# Antibody Fv replacements against an Actinomycetes pyridoxamine 5'-phosphate oxidase N-terminal domain-containing protein

Target sequence: MPCGYLDHTTDDQGAPMAEPKLSDRSAERIGWLTTVTPKGRPAPRPVWFVLDGADIVVFSKPDTAKLRHIEANPEVSFHLNGNESGGAILVVNGKAHVEEGKASEAPGYLDKYGPAYAAIGFETPDAFDAEYSVRIRLVPDRTWGW

Starting Fv, numbered sequentially along each chain: VH: QVQLQESGPGLVKPSETLSLTCTVSGFSLINVFLHWVRQAPGKGLEWLGVILIIGKSNYNTPFTSRLTISVDTSKNQFSLKLSSVTAADTAVYYCARSVDFAIDHWGQGTLVTVSS VL: EIVLTQSPDFQSVTPKEKVTITCRASQSVIKVLHWYQQKPDQSPKLLIKHATTLVSGIPSRFSGSGSGTDFTLTINSLEAEDAATYYCQQGYSTLRTFGQGTKLEIK

The predicted pose of the binder on its target:
């Protein structure tokens, strides 16, 4: 076996490890959304996110680069932070598209991120909904990790 | 643990300024919403206003000309000043906080009576 | 201003009964509607936040439902200590508002 391979198929007790699931990590605050630029280059940025079933939901200001990228090429990647040893890896590849909807309507969004609105200067949920008015839905094609 | 405590004079004369202080502990003032709410004897809750240090303050419409809410972070305090009081301003005054737009912690309240 | 109207204003109730209190908003507050209990000479206490989320330490006989403009607080098996005044409050818009209150008394 090459020296860089980790045995992540079993835990410390020799039991088979559970397949990594995004649903087990839905409380993590930051994910990384990578879009494809017009020149075909990857462009990652941190985003807030919630899950809707298997789908990933993100809210954005209108007229941002990520929205223009998604409109031109819906292929995206989403990943969570790993740990310092290169473990806790979870990556979701799929297609993104723009939808109607408000952050306050998305189940769990205000519960998860409402405490952070003060720090970024939003005094009310209706002010956040008005400014972050674009809902992006990522539909997974492939999920992997270790 | 999160605590809020109101202090100030219990008796204020008509036409004068009602001034109250809320002393807080167990949380940082910087990233929370700080509220004043009052309740006249036998009546319901009335929201007076809110302050966010890095953002804006907002006051309930009837109070915009008379109300000032301010923060002193060095003392872990925020305050209420309500000018030109009348008997209609007699109430229990609560300081309170919210983080996610629900008021999750309240002071014990202090009665302020406006009387000659 | 978003006006919250509670029903009923007052209710005399028997222990172990199911009690419902409604709150209607003059315009949508989505799910940013909270319920508070206030016993005589006490500060209000948060029971339910964001329409449906039970606050830690609150008995499970309390529940909330609704979204948009119509909201309900339910006490499934009333206990004597539940005699109090209940308020709904919206935190969706700049001007926060409370309902007028619902007083529950034990028969």
């Amino acid at each position: 076996m090459p020296c860089g391979y980790l045995d992540h198929t079993t835990d410390d007790q020799g039991a088979p490890m559970a397949e990594p699931k995004l649903s087990d990590r839905s409380a993590e605050r930051i994910g990384w959304l990578t879009t494809v630029t017009p020149k075909g280059r990857p462009a990652p940025r941190p985003v807030w996110f919630v899950l809707d079933g298997a789908d990933i939901v993100v809210f954005s200001k209108p007229d941002t680069a990520k929205l223009r990228h998604i409109e031109a090429n819906p292929e995206v990647s989403f990943h969570l932070n790993g740990n310092e040893s290169g473990g806790a890896i979870l990556v979701v590849n799929g297609k993104a598209h723009v939808e109607e909807g408000k952050a306050s309507e998305a189940p769990g969004y205000l519960d998860k991120y409402g405490p952070a609105y003060a720090a970024i200067g939003f005094e009310t949920p209706d002010a956040f909904d008005a400014e972050y008015s674009v809902r992006i839905r990522l539909v997974p094609d492939r999920t992997w990790g270790w | 643990q999160v605590q809020l405590q109101e202090s100030g004079p219990g008796l204020v004369k008509p036409s004068e300024t009602l001034s109250l202080t809320c002393t807080v502990s167990g949380f940082s003032l910087i990233n929370v919403f700080l509220h004043w709410v009052r309740q006249a004897p036998g009546k319901g809750l009335e929201w007076l206003g809110v302050i966010l240090i890095i953002g804006k303050s907002n006051y309930n419409t009837p109070f915009t000309s008379r109300l000032t809410i301010s923060v002193d972070t060095s003392k872990n305090q925020f305050s209420l000043k309500l000018s030109s009081v009348t008997a209609a301003d007699t109430a229990v005054y609560y300081c309170a906080r919210s983080v996610d737009f629900a008021i999750d912690h309240w002071g014990q309240g202090t009665l302020v009576t406006v009387s000659s | 201003e978003i006006v919250l109207t509670q029903s009923p204003d007052f209710q005399s109730v028997t222990p172990k009964e199911k009690v419902t209190i409604t709150c209607r908003a003059s315009q949508s507050v989505i799910k940013v509607l909270h319920w508070y209990q206030q016993k005589p000479d006490q500060s209000p206490k948060l029971l339910i936040k964001h329409a449906t989320t039970l606050v830690s330490g609150i008995p499970s006989r309390f529940s909330g439902s609704g979204s948009g403009t119509d909201f309900t607080l339910t006490i499934n098996s009333l206990e004597a200590e539940d005699a109090a005044t209940y308020y709904c409050q919206q935190g969706y818009s700049t001007l926060r508002t409370f309902g007028q209150g619902t007083k529950l008394e034990i028969k």

All complexes were modeled, and all binding outcomes were predicted from those models rather than measured.

## The heavy-chain loops

The heavy-chain I54->V + F101->Y mutant was predicted to bind far less tightly than the starting Fv, which remained the working design. I54 in CDR-H2 had rested on target A119, while F101 in CDR-H3 had nestled among target L110, G114, Y117, E123, T124 and P125. The mutant could not be placed reliably. An added hydroxyl may have suited that largely nonpolar pocket poorly, but neither replacement was tested alone.

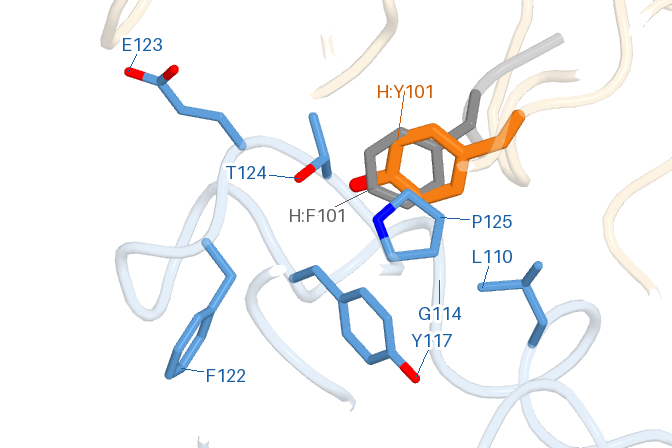
Heavy-chain F101->Y, with the old side chain gray, the new one orange, and target residues including L110, Y117 and P125 blue. In every panel, a dashed line is a polar contact in that particular model; the text counts only contacts that most of the models share.

With heavy-chain V99->L in CDR-H3, predicted affinity was about the same, and the replacement was not kept. Valine had leaned on target P115, whereas leucine only grazed target G114 and P115 despite its extra length.

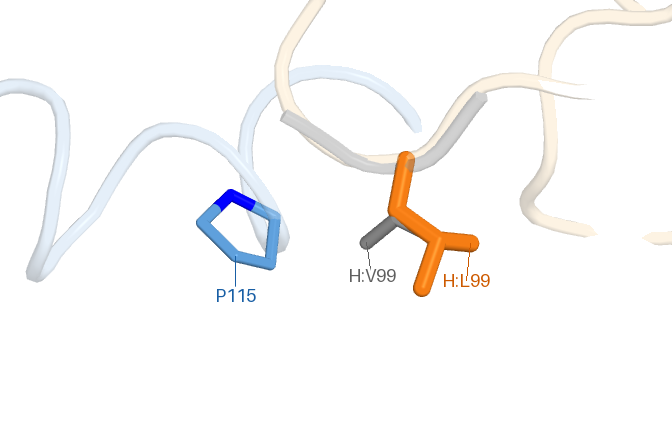
Heavy-chain V99->L beside target P115.

Heavy-chain N58->F in CDR-H2 moved computed binding in neither direction and was set aside. A hydrogen bond to target E123 gave way to ring packing on the same residue, apparently a fair exchange. Heavy-chain N31 also lost contact with target A119, and heavy-chain F101 with target E123.

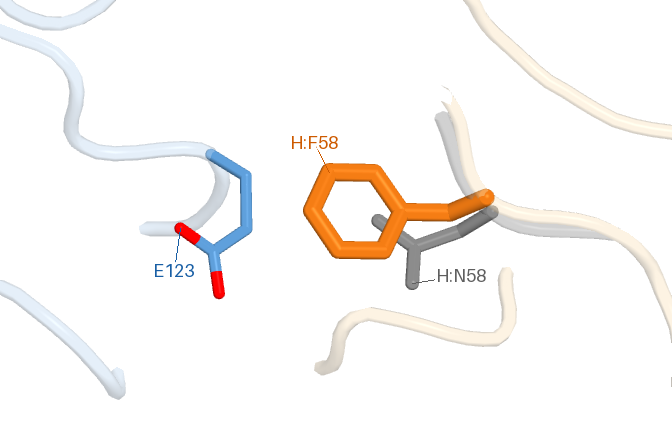
Heavy-chain N58->F beside target E123.

## CDR-L3 and CDR-L2

The light-chain Y92->V mutant was expected to bind less tightly than the working design. This CDR-L3 tyrosine had lain against target P125 and D126, shared a backbone hydrogen bond with D126, and hydrogen-bonded to target D129. No dependable complex emerged, but the short, branched valine probably could not cover the same surface or reach D129.

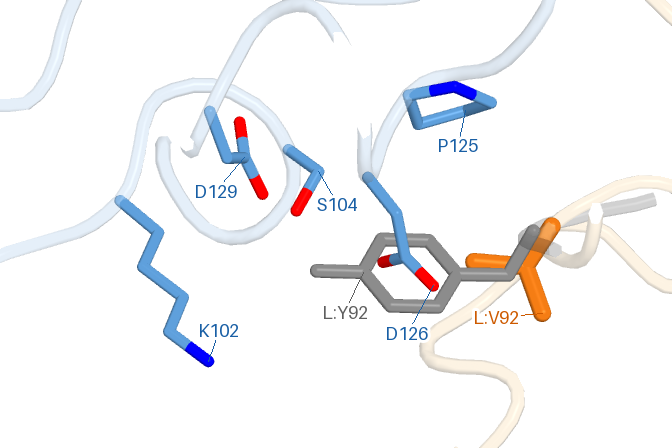
Light-chain Y92->V with target P125, D126 and D129.

Modeled affinity was roughly retained after light-chain T53->S in CDR-L2, which was not adopted. Threonine had only brushed target D111 and serine made no lasting contact, suggesting that the position contributed little.

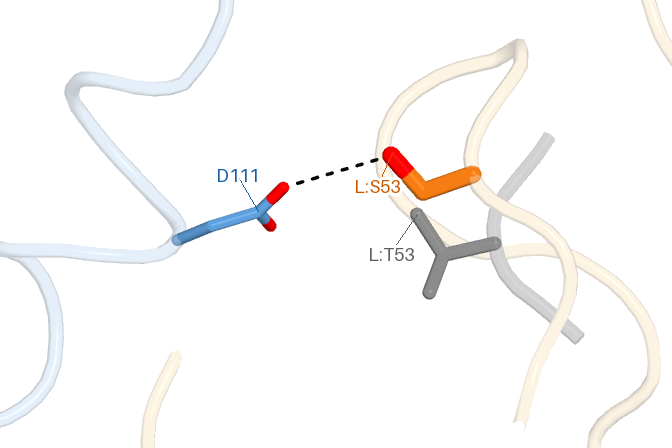
Light-chain T53->S near target D111.

Light-chain Y92->H sent predicted binding downward. The mutant's placement was uncertain, so the fate of the contacts with target P125, D126 and D129 was unknown. Histidine is aromatic but smaller and more polar than tyrosine, so a ring alone seemed insufficient.

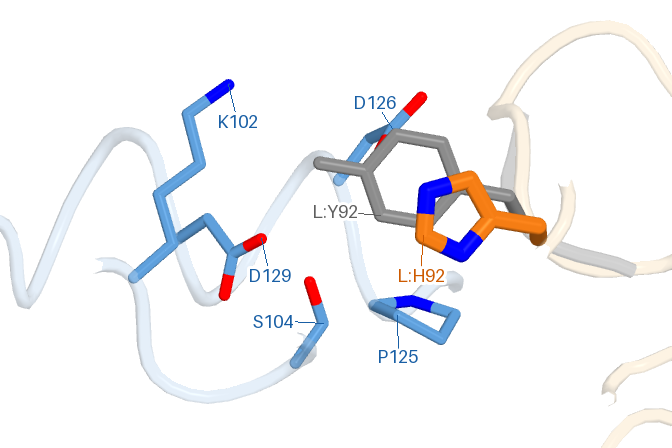
Light-chain Y92->H with target P125, D126 and D129.

## CDR-H3 and the pocket around target Y117

The heavy-chain F101->L mutant was predicted to bind more weakly than the working design. It gave no trustworthy binding geometry. Leucine preserved hydrophobicity but presumably could not match the flat ring's fit among target L110, Y117 and P125.

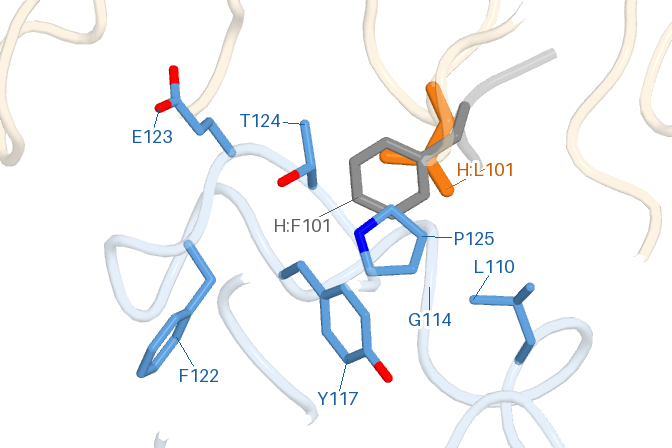
Heavy-chain F101->L among target residues including L110, Y117 and P125.

Computed affinity was greatly diminished by heavy-chain F101->S. Again the complex was unresolved. A small, polar serine would probably leave the phenylalanine's pocket mostly empty, consistent with a larger penalty than leucine's.

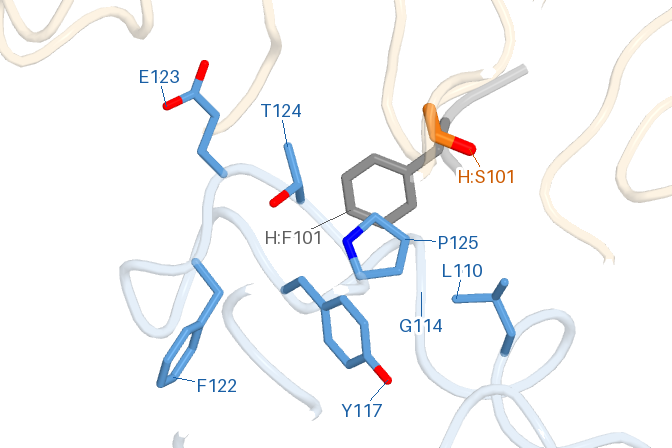
Heavy-chain F101->S among target residues including L110, Y117 and P125.

## CDR-L3 and CDR-L1

Light-chain G91->N moved predicted binding sharply upward and entered the working design. Both glycine and asparagine at this CDR-L3 position merely skimmed target P125. Elsewhere, light-chain I30 gained contact with target K102, and light-chain K31 with target E105. However, heavy-chain N58 lost its hydrogen bond to target E123, and heavy-chain D100 came near the like charge of target D111. The Fv may have settled differently, but these mixed changes did not explain so large a gain.

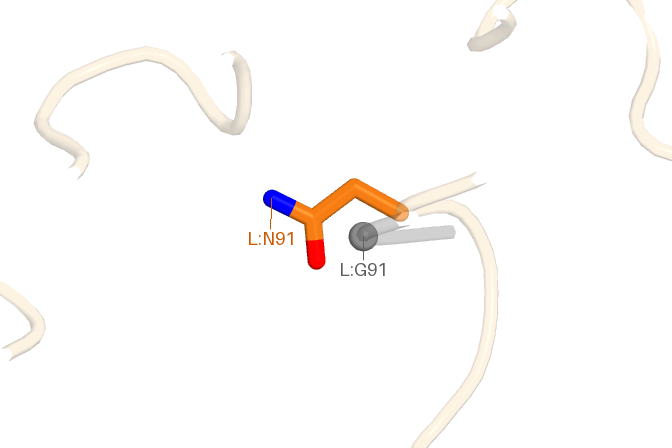
Light-chain G91->N, with no target residue close enough to be drawn.

The light-chain K31->N mutant was expected to bind less tightly than the new working design. In CDR-L1, lysine's packing against target E105 was exchanged for a hydrogen bond to the backbone of target S104. Heavy-chain F101 gained contact with target L110, but light-chain I30 left target K102, and heavy-chain K56 lost a backbone hydrogen bond to target E123. A long, positive side chain plausibly suited the acidic E105 better.

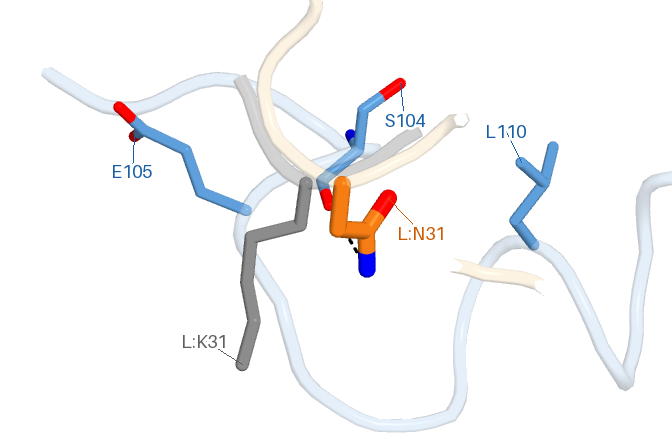
Light-chain K31->N with target S104, E105 and L110.

## CDR-H3 beside target D111

Predicted affinity improved with heavy-chain D100->Y, which was carried forward. Aspartate had touched target P115 while sitting close to the negative target D111. Tyrosine instead hydrogen-bonded to the backbone of target L110 and lay across target G114 and P115, so it probably both relieved repulsion and improved the fit.

Hydrogen bonds also formed from heavy-chain N58 to target E123 and from light-chain S93 to target D126, and heavy-chain F101 met target L110. Heavy-chain L52, K56 and V99 lost their respective contacts with target A118, E123 and P115.

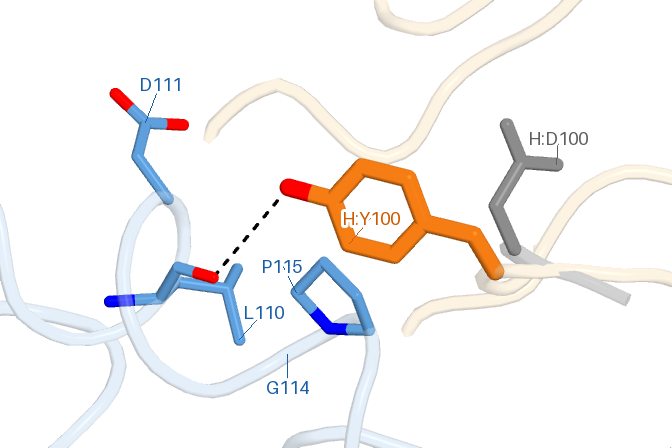
Heavy-chain D100->Y, with the old binder laid onto the new pose, beside target L110, D111, G114 and P115.

## CDR-L3 around target D126

Light-chain S93->G drove computed binding steeply downward. Serine's hydrogen bond to target D126 disappeared, and glycine made only glancing contact with target T124 and D126. Neighboring light-chain T94 also lost its hydrogen bonds to both residues. Removing the hydroxyl and loosening the backbone may have unsettled this whole polar network.

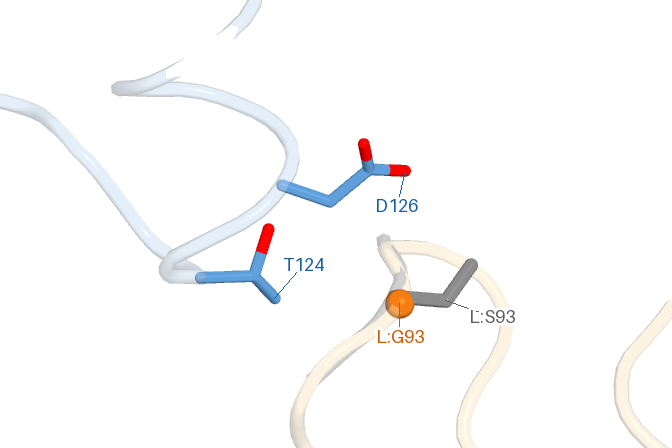
Light-chain S93->G with target T124 and D126.

The light-chain Y92->R mutant was predicted to bind less tightly than the working design. Arginine kept the backbone bond and packing with target D126, formed salt bridges with target E105 and D126, and hydrogen-bonded to target S104, which light-chain I30 now touched too. Yet it approached the positive target K102 and gave up target P125 and D129. Light-chain S93 and T94 also lost hydrogen bonds. The new charge pairs apparently did not repay those costs.

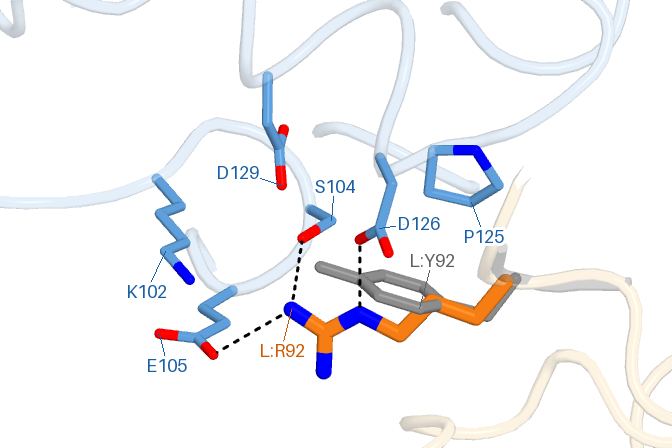
Light-chain Y92->R with target residues including K102, E105, D126 and D129.

Modeled affinity diminished with light-chain S93->D. A hydrogen-bond donor to target D126 became a negative charge beside it, and light-chain T94 lost its bonds to D126 as well. Repulsion was a likely contributor; together with the glycine mutant, this suggested that serine's hydroxyl mattered.

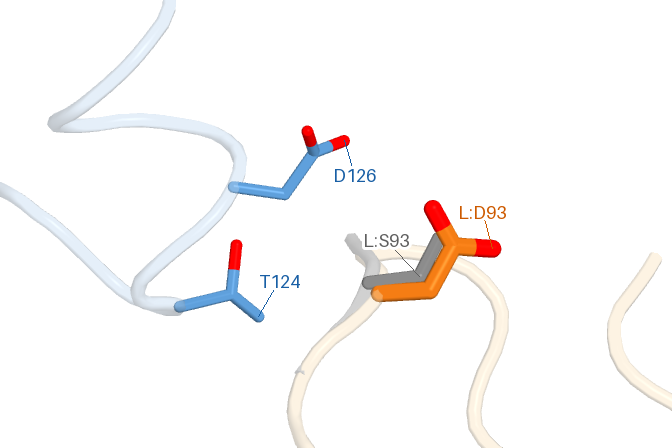
Light-chain S93->D with target T124 and D126.

## The heavy-chain loops and CDR-L3

Heavy-chain F101->M shifted predicted binding downward. Methionine still reached target L110, G114, Y117 and P125, but no longer target E123 or T124. Light-chain T94 traded hydrogen bonds to target T124 and D126 for simple contact with T124. As with leucine, a nonaromatic side chain seemed an incomplete substitute for the ring.

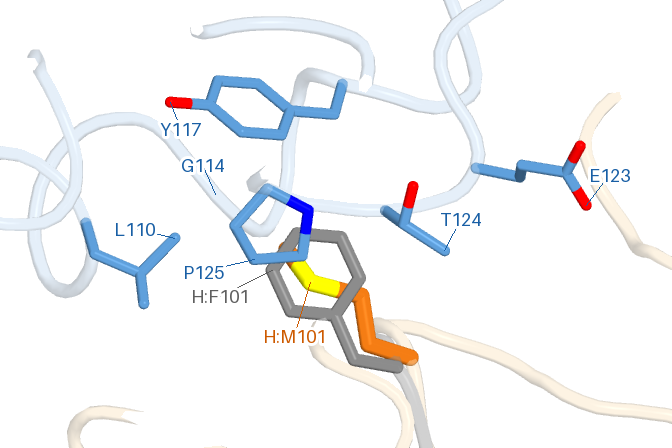
Heavy-chain F101->M among target L110, G114, Y117, E123, T124 and P125.

The heavy-chain I54->N + light-chain N91->G mutant was expected to bind more tightly than the working design, and replaced it. At heavy-chain position 54, neither residue held a persistent target contact. Light-chain N91 had lightly brushed target E123, T124 and P125, and the restored glycine brushed only T124 and P125. These contacts did not explain the gain, and neither replacement could be credited alone. The asparagine that had helped earlier was apparently dispensable in this combination.

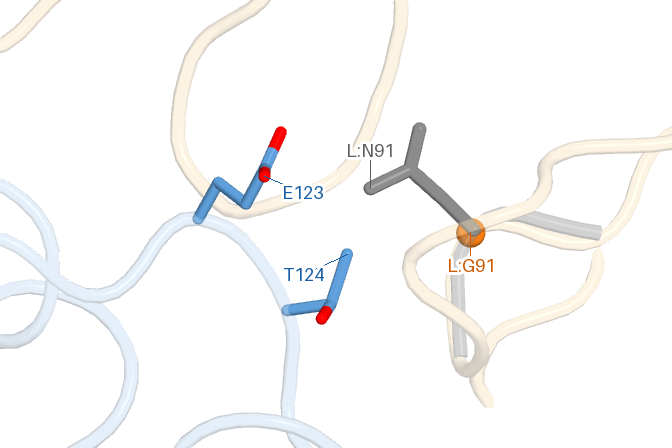
Light-chain N91->G near target E123 and T124.

## The whole interface

That mutant was the best design overall and was predicted to bind far better than the starting Fv. With light-chain position 91 back to glycine, it differed from the start only by heavy-chain I54->N + D100->Y.

Final Fv: VH: QVQLQESGPGLVKPSETLSLTCTVSGFSLINVFLHWVRQAPGKGLEWLGVILINGKSNYNTPFTSRLTISVDTSKNQFSLKLSSVTAADTAVYYCARSVYFAIDHWGQGTLVTVSS VL: EIVLTQSPDFQSVTPKEKVTITCRASQSVIKVLHWYQQKPDQSPKLLIKHATTLVSGIPSRFSGSGSGTDFTLTINSLEAEDAATYYCQQGYSTLRTFGQGTKLEIK

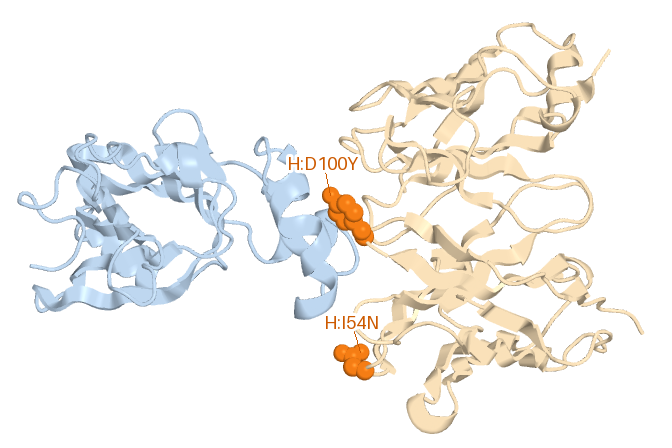
The final complex, with the target pale blue, the binder pale orange, and side chains that differ from the start as orange spheres.

The predictions favored aromatic side chains in CDR-H3. Heavy-chain F101 filled the pocket lined by target L110, Y117 and P125, where leucine, methionine and especially serine fell short; tyrosine was tried there only in a poorly faring pair. Heavy-chain Y100 covered target G114 and P115 and bonded to the backbone of target L110.

Along target T124 to D129, they favored neutral, hydroxyl-bearing side chains: light-chain Y92 for packing and hydrogen bonds, with light-chain S93 and T94 around target D126. Heavy-chain N58 and light-chain R96 engaged target E123 through a hydrogen bond and a salt bridge, although position 58 also tolerated phenylalanine. Lysine was preferred to asparagine at light-chain position 31.

The predictions disfavored acidic side chains facing target D111 or D126, glycine at light-chain position 93, and giving up light-chain Y92, even in return for new salt bridges.